# Fitting a minibinder to a Brevibacterium DNA-binding protein

The target is a DNA-binding protein from Brevibacterium, or possibly one domain of it: MSYFDLRFQLKQAVNDSEAMRFGEQGFFFDSSDSVPYVTVDVSGDNAADQALYEAHRKLQADGLDVERAVPNLVTASSMANRFGVSRQAAQRWSKAESFPLPIITDGTTLWYWPDVRSWVQSERGKTTFDECQYPTLDDYTLFNAALLGAGASAA

The starting binder has 87 residues: MELEVSNEDAKEFGEELEEKIEELLEEAEEEDEDVSPEEVYLMVRDIFLREYREFIKENPQITDLDVEVIFSFKGKDFRLVAYLRRR

In silico complex, binder last:
């Protein structure tokens, strides 16, 4: 069965002794220049528009404060890596008229991974190791707005 | 690059994971293309999660495992860690 693979930026880094207590939850922690992230798997039986909320409840139950949910974004290089093809092949895909529009084109071009995965599978017949389910970008927007609304009322 | 595993039964997994990540980092440094630290980080994260998830699925007898990867690329520092505790 598949799972939703959901990543969040945390408000605070988790020390190692705290992180070890979460080992039964299956949380994965990573950081970039001390910016802390956690990844939570949620059963694919959840509705797509509820998966982020379920993951957030698990994090809150363990005392992990979320800054925001982070959509799964890819560059040409990272999508190529996920499919086991050259960067040049992925760049050629990205120029196809029907290829998904990027989310950001300033500096680095970023696409939403599930849209890319779906397009490549349907239009080029290639699969990837990543069989996870993902919410929509709108699901992320609504979830992150809900986080801000809760924080705004905390006066 | 530093990779550590806490369980002797996962030592070969750790060595294989380390080799894959080192190869990726070497290719990223040698390519005549502008690969950002964030792109490399994303690719390392993909490899780590894929290999880790496959390993724990295929080895249900392993109930206690810590896997940590620390590396730097083009002046940025990255850390990835997974903890497994199950019965």
């Amino acid at each position: 069965m598949s799972y939703f693979d959901l990543r969040f930026q945390l408000k605070q880094a988790v020390n190692d002794s705290e992180a070890m207590r979460f080992g039964e939850q299956g949380f994965f922690f990573d950081s970039s220049d001390s910016v802390p992230y956690v990844t939570v798997d949620v059963s694919g039986d959840n509705a797509a528009d509820q998966a982020l909320y379920e993951a957030h409840r698990k994090l809150q139950a363990d005392g992990l404060d979320v800054e925001r949910a982070v959509p799964n974004l890819v560059t040409a290089s990272s999508m190529a890596n996920r499919f086991g093809v050259s960067r040049q092949a992925a760049q050629r895909w990205s120029k196809a008229e029907s290829f998904p529009l990027p989310i950001i084109t300033d500096g680095t071009t970023l696409w939403y991974w599930p849209d890319v995965r779906s397009w490549v599978q349907s239009e080029r017949g290639k699969t990837t190791f990543d069989e996870c389910q993902y919410p929509t970008l709108d699901d992320y927007t609504l979830f992150n707005a809900a986080l801000l609304g809760a924080g705004a009322s905390a006066a | 690059m530093e990779l550590e595993v806490s369980n002797e039964d996962a030592k070969e997994f750790g060595e294989e994971l380390e080799e894959k990540i080192e190869e990726l980092l070497e290719e990223a440094e040698e390519e005549d293309e502008d690969v950002s630290p964030e792109e490399v980080y994303l690719m390392v994260r993909d490899i780590f999660l894929r290999e880790y998830r496959e390993f724990i699925k295929e080895n249900p007898q392993i109930t206690d495992l810590d896997v940590e990867v620390i590396f730097s690329f083009k002046g940025k520092d990255f850390r990835l860690v997974a903890y497994l505790r199950r019965r």

The site spans a target sheet carrying F28, F29 and D30, a helix carrying D16 to E24, and a helical patch around S78 and R82. The binder's strand 3 pairs with the sheet's edge, while its helix 2 reaches across both sheet and patch.

Every structure and outcome here comes from computation, with nothing measured in a laboratory. Each variant is compared with the working design, the best so far, and its replacements carry forward only where stated. Residues belong to the binder unless marked as the target's.

## Charged and polar contacts

R53P removes an arginine that forms salt bridges with target D5 and D41. R85E alters a residue whose backbone bonds to target G23 and E24. Do they make the association less stable?

Result: Yes, the predicted association is far less stable. No reliable bound arrangement emerges. Proline may disrupt helix 2 as well as removing its salt bridges, and glutamate may repel target E24.

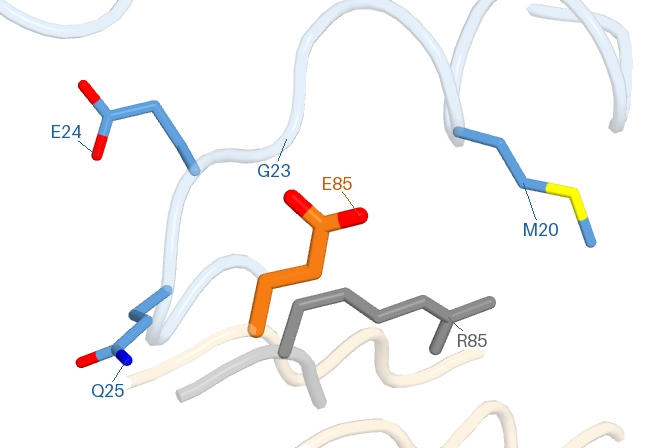
R85E near target M20, G23 and E24, with the old side chain gray, the new one orange and target residues blue. These views use one predicted model apiece and draw its polar contacts as dashes; the text follows the consensus of the predictions, so the two can differ.

D46K reverses a charge paired with target R82. Y83R replaces a ring that lies on target A19 and M20 and hydrogen-bonds to target D16. Keep or toss?

Result: Toss; predicted binding worsens greatly. The binder's placement becomes uncertain. Lysine would face another positive charge, and arginine probably covers the nonpolar patch poorly.

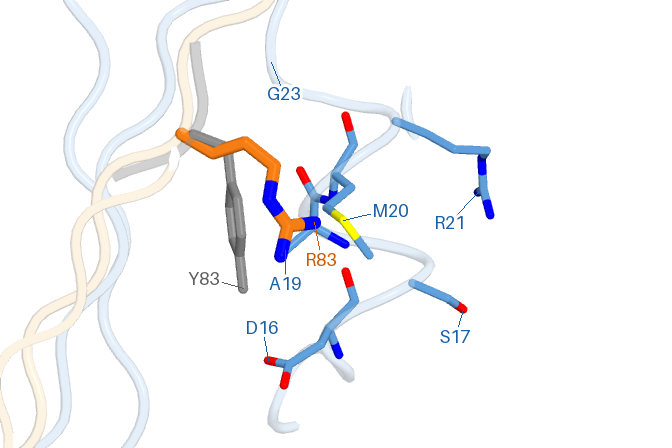
Y83R, overlaid on the earlier design's pose, near target D16, A19 and M20.

E39S shortens a residue hydrogen-bonded to target T75, and Y83E swaps the ring on target A19 and M20 for an acid. Does this variant hold on as well as before?

Result: No, it is predicted to hold on less well. S39 preserves the bond, but E83 only grazes the target. Lost ring packing is the likelier cause, despite new salt bridges elsewhere.

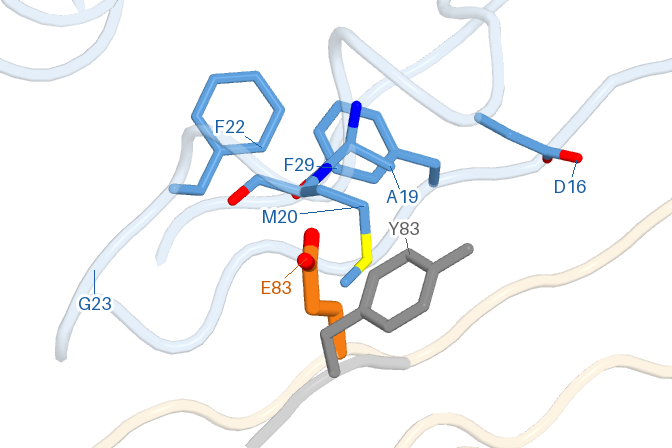
Y83E near target D16, A19, M20 and F29.

Y41E replaces a tyrosine that hydrogen-bonds to target R7 and D30. R53H shortens the partner of target D5 and D41. Is the association less stable?

Result: Yes, much less stable in the model. E41 puts negative charge beside target D30, while H53 scarcely reaches target D41. Both changes seem ill suited to this acidic surface.

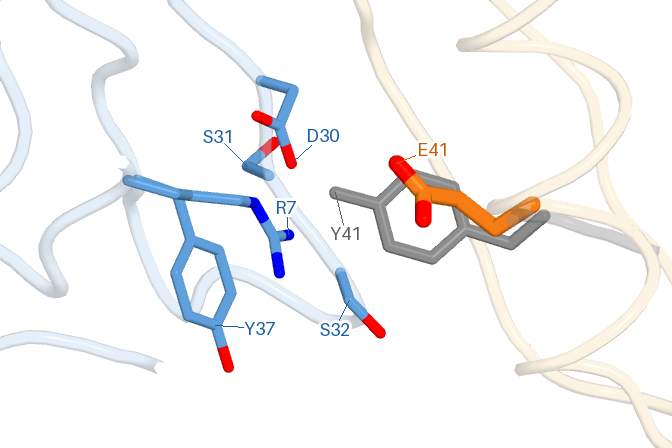
Y41E near target R7, D30 and S32.

## The strand edge and the neighbouring helix

V81A trims a side chain resting on target F29, and A82V enlarges one that just brushes target F28. Keep or toss?

Result: Either; predicted binding is about the same, and the working design stays. A81 loses the packing but retains its backbone bond to target F29, and V82 makes only glancing contact. Valine at 81 apparently contributes little.

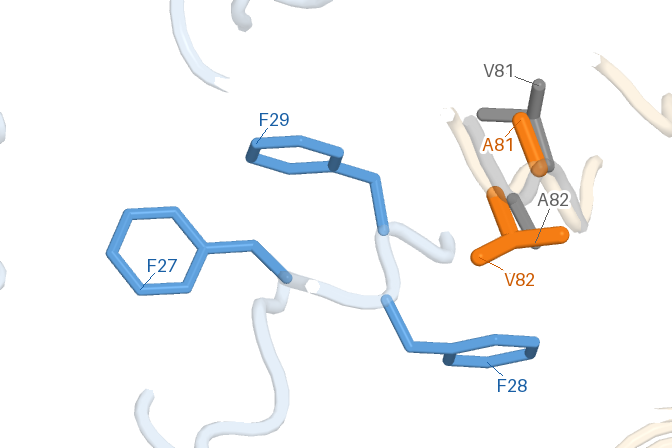
V81A and A82V beside target F27, F28 and F29.

M43A cuts back a methionine lying on target S77, S78 and N81. A82Y adds a ring where alanine skims target F28. Does the variant hold on as well?

Result: No, its predicted hold is far weaker. Y82 packs against target G26 and F28, but A43 all but leaves the helical patch. Lost coverage at 43, excess bulk at 82, or both could be responsible.

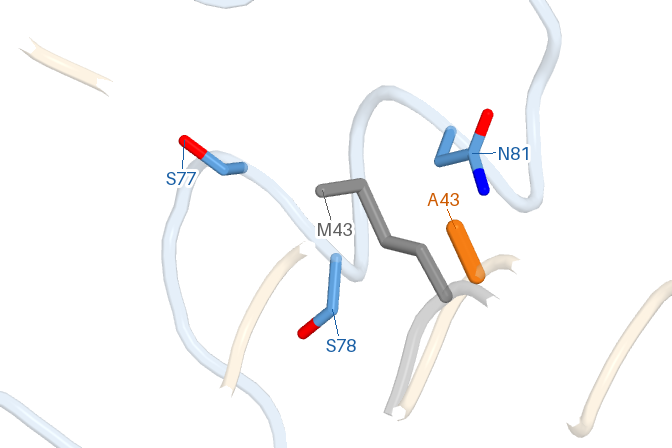
M43A facing target S77, S78 and N81.

E39W replaces the hydrogen-bond partner of target T75, and R50H changes the residue against target F129. Does the association become less stable?

Result: Yes, computed stability falls. Both new residues still touch their partners, but W39 lacks the hydrogen bond that glutamate and serine make, which may explain the decline.

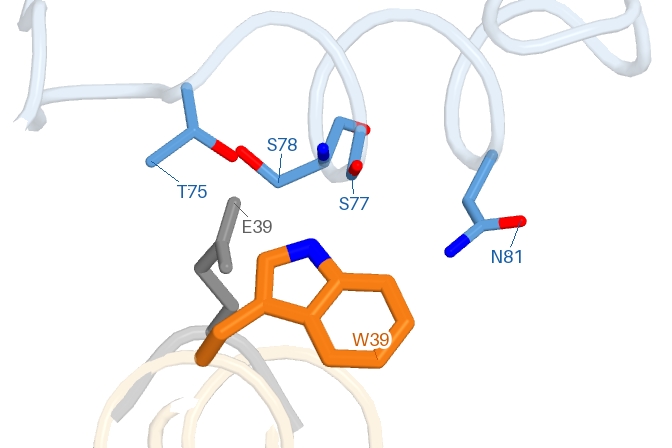
W39 from the E39W replacement, near target T75, S77 and S78.

D77E lengthens an acid that sits close to target D33 and bonds to it through the backbone. Y83F removes the hydroxyl bonded to target D16. Keep or toss?

Result: Either; expected binding barely changes. E77 retains the backbone bonds with the like charges no longer close, and F83 still covers target A19 and M20. The ring seems to matter more than its hydroxyl.

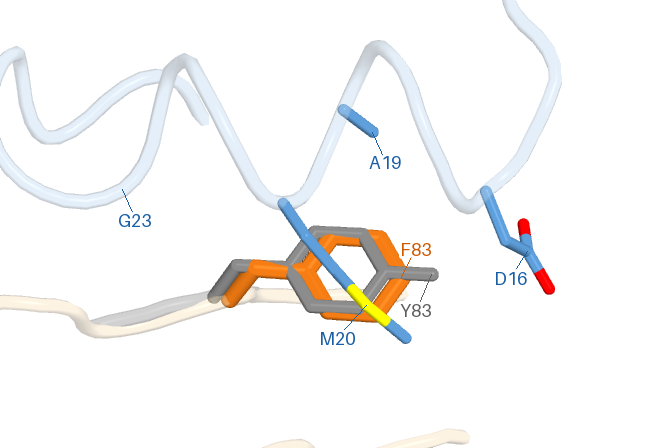
Y83F near target D16, A19 and M20.

V81F enlarges the side chain on target F29, and A82V again replaces the alanine by target F28. Does this variant hold on as well?

Result: Yes, and the prediction is even better. F81 packs on target A19 as well as F29, and V82 settles against target F28. The earlier V81A/A82V variant differs only at 81, so phenylalanine makes the difference, probably by filling nonpolar space between the target's helix and sheet. Both replacements enter the working design.

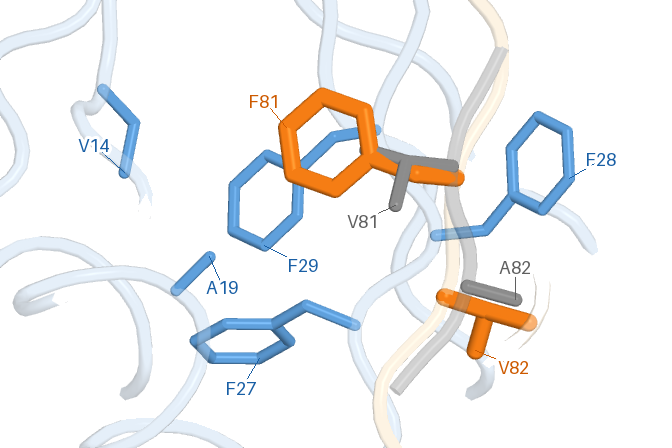
V81F and A82V near target A19, F28 and F29.

## Around target D16, D30 and R82

Y41T removes the ring spanning target D30 to S32 and its bonds to target R7 and D30. R79I replaces an arginine paired with target D16. Is the association less stable?

Result: Yes, modelled stability drops. T41 hardly meets target S32, and I79 keeps its backbone bond to target S31 but forms no salt bridge. Either loss could account for this.

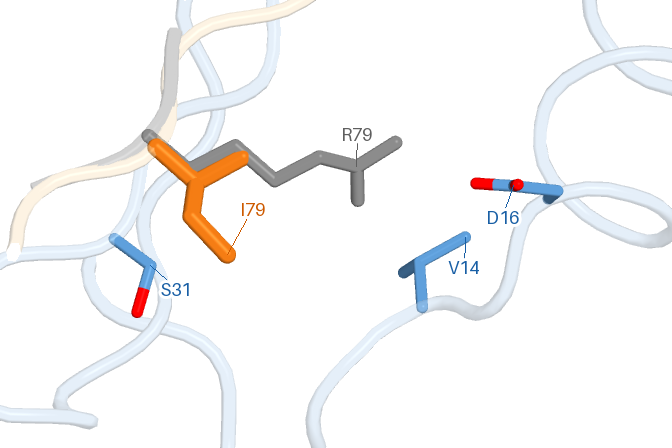
R79I near target V14, D16 and S31.

L42T changes a leucine against target S78, and R50F changes the arginine against target F129. Keep or toss?

Result: Either; predicted binding is essentially unaffected. Both contacts persist despite quite different chemistry, suggesting that these positions are tolerant. Neither replacement is adopted.

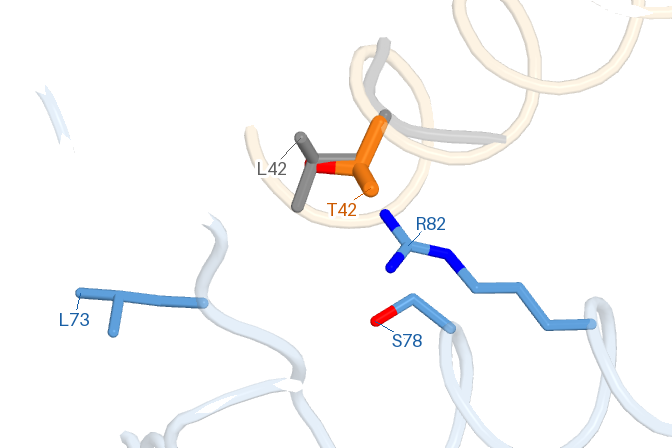
L42T near target L73, S78 and R82.

M43F puts a ring in place of the methionine on target S78 and N81. D46Q neutralizes the acid paired with target R82. Does the variant hold on as well?

Result: No, the model has it holding less well. F43 loses target S78, and Q46 touches target R82 without a salt bridge. A rigid ring may fit poorly here, and the charge pair is probably useful.

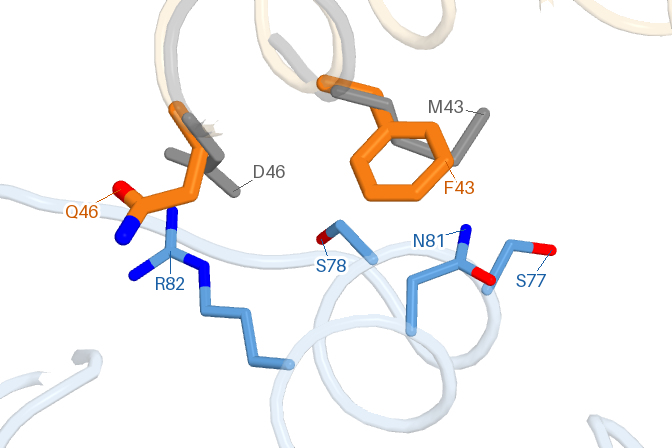
M43F and D46Q near target S78, N81 and R82.

E68K reverses the charge of a strand 2 residue with no consistent target contact. D77N neutralizes the acid beside target D33. Do they destabilize the association?

Result: No, the predicted association becomes more stable. K68 gains a salt bridge with target D16, while N77 keeps the backbone bonds without the repulsion. The earlier D77E variant also eased that repulsion without a gain, which hints at K68, but neither replacement is tested alone. Both join the working design.

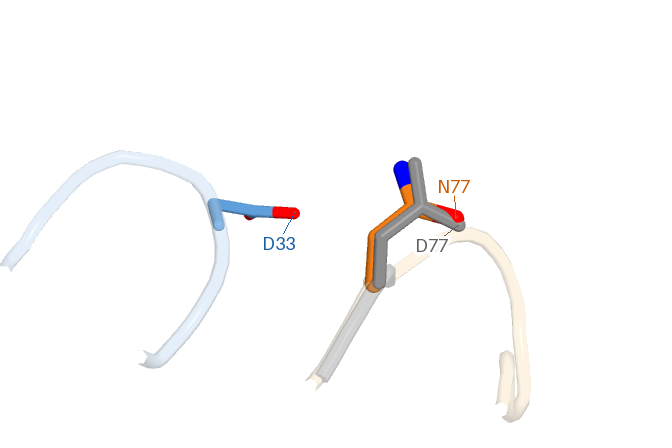
D77N beside target D33.

M43E places an acid where methionine lies on target S77, S78 and N81. R79K changes the base paired with target D16. Keep or toss?

Result: Either; computed binding is about level, so the working design stands. E43 hydrogen-bonds to target S77 and N81 and packs on S78, while K79 preserves the salt bridge. Polar bonds can apparently substitute for methionine's packing.

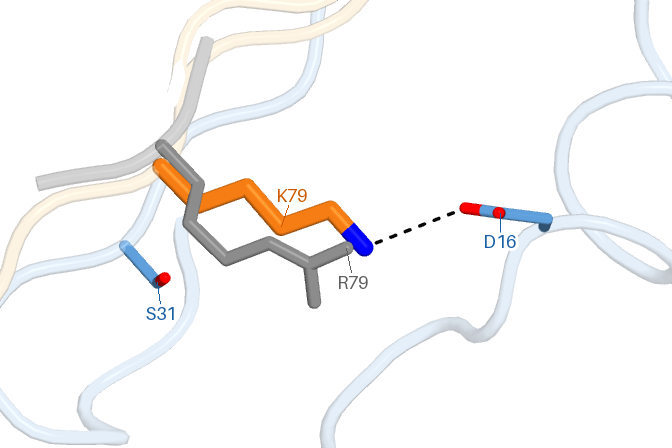
R79K near target D16 and S31.

## Nonpolar packing along the sheet

I70V trims a residue with no lasting target contact, and Y83F again removes the hydroxyl bonded to target D16. Does this variant hold on as well?

Result: Yes, about as well by prediction. V70 stays clear of the target, and F83 packs on target D16, A19 and M20. Once more the hydroxyl looks dispensable.

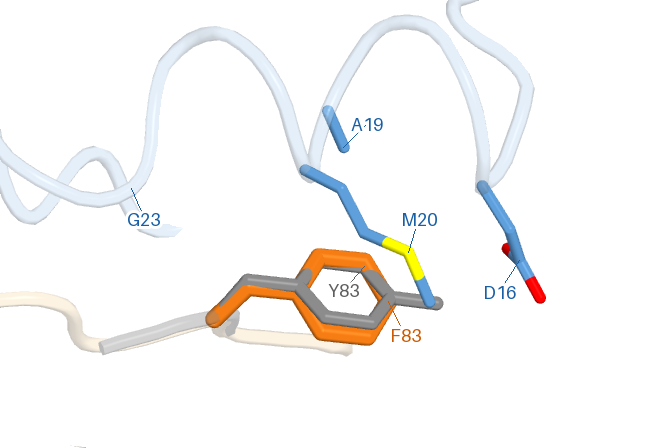
Y83F beside target D16, A19, M20 and G23.

Y41W enlarges the ring bonded to target R7 and D30, and V82M lengthens the residue on target F28. Is the association less stable?

Result: Yes, expected stability declines. W41 adds contact with target Y37 but loses the bond to target R7. M82 reaches target G26, as Y82 did, and Y83 parts from target D16. The extra bulk may shift the fit, though the two effects cannot be separated.

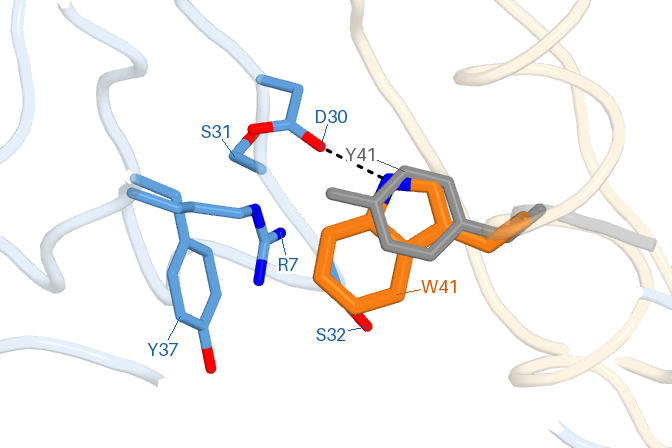
Y41W near target R7, D30, S32 and Y37.

L49V shortens a leucine on target F28, and L80N makes polar a leucine on target F28 and D30. Keep or toss?

Result: Toss; predicted binding worsens. V49 still meets target F28 and Y52 gains contact with it, but N80 and R45 lose theirs. Weakening the nonpolar cover around this ring is the probable cost.

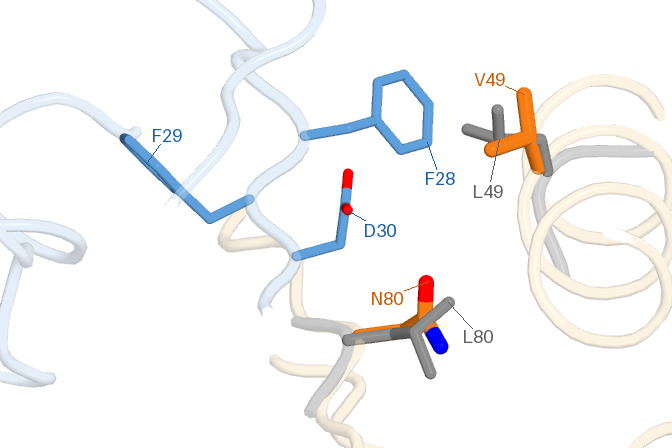
L80N and L49V near target F28, F29 and D30.

## What this target wants

The best design carries E68K, D77N, V81F and A82V, and is predicted to bind better than the start, with a confidently modelled interface: MELEVSNEDAKEFGEELEEKIEELLEEAEEEDEDVSPEEVYLMVRDIFLREYREFIKENPQITDLDVKVIFSFKGKNFRLFVYLRRR

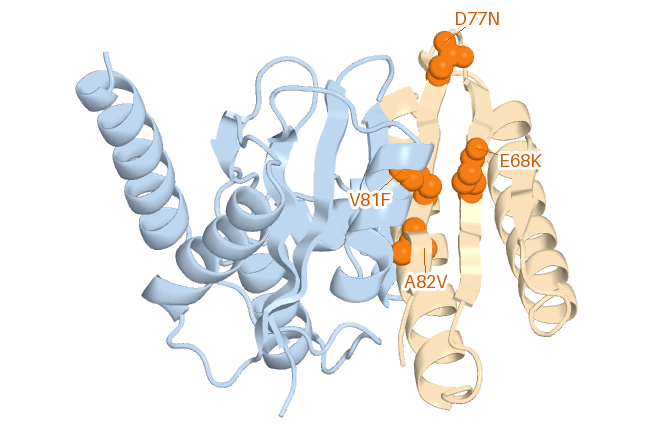
The final complex, with the target pale blue, the binder pale orange and side chains that differ from the start as orange spheres.

The predictions favor a strand 3 paired with the target's sheet, with aromatic rings at 81 and 83 over target F29, A19 and M20. Position 83 accepts tyrosine or phenylalanine. Around target F28 they favor nonpolar residues: F48, L49, L80 and a modest side chain at 82.

They also favor matched charges: R53 against target D5 and D41, K68 and a base at 79 near target D16, D46 against target R82, and neutral asparagine at 77. Tyrosine suits 41, where it bonds to both target R7 and D30. Position 43 takes a long, flexible methionine or glutamate, and 39 seems to want a hydrogen-bond partner for target T75. Positions 42, 50 and 70 appear more forgiving.

The models argue against proline in helix 2, an acid at 41, a base at 46, charge at 83, bulk at 82 and a polar residue at 80. Because replacements come in pairs, most of these preferences remain inferences.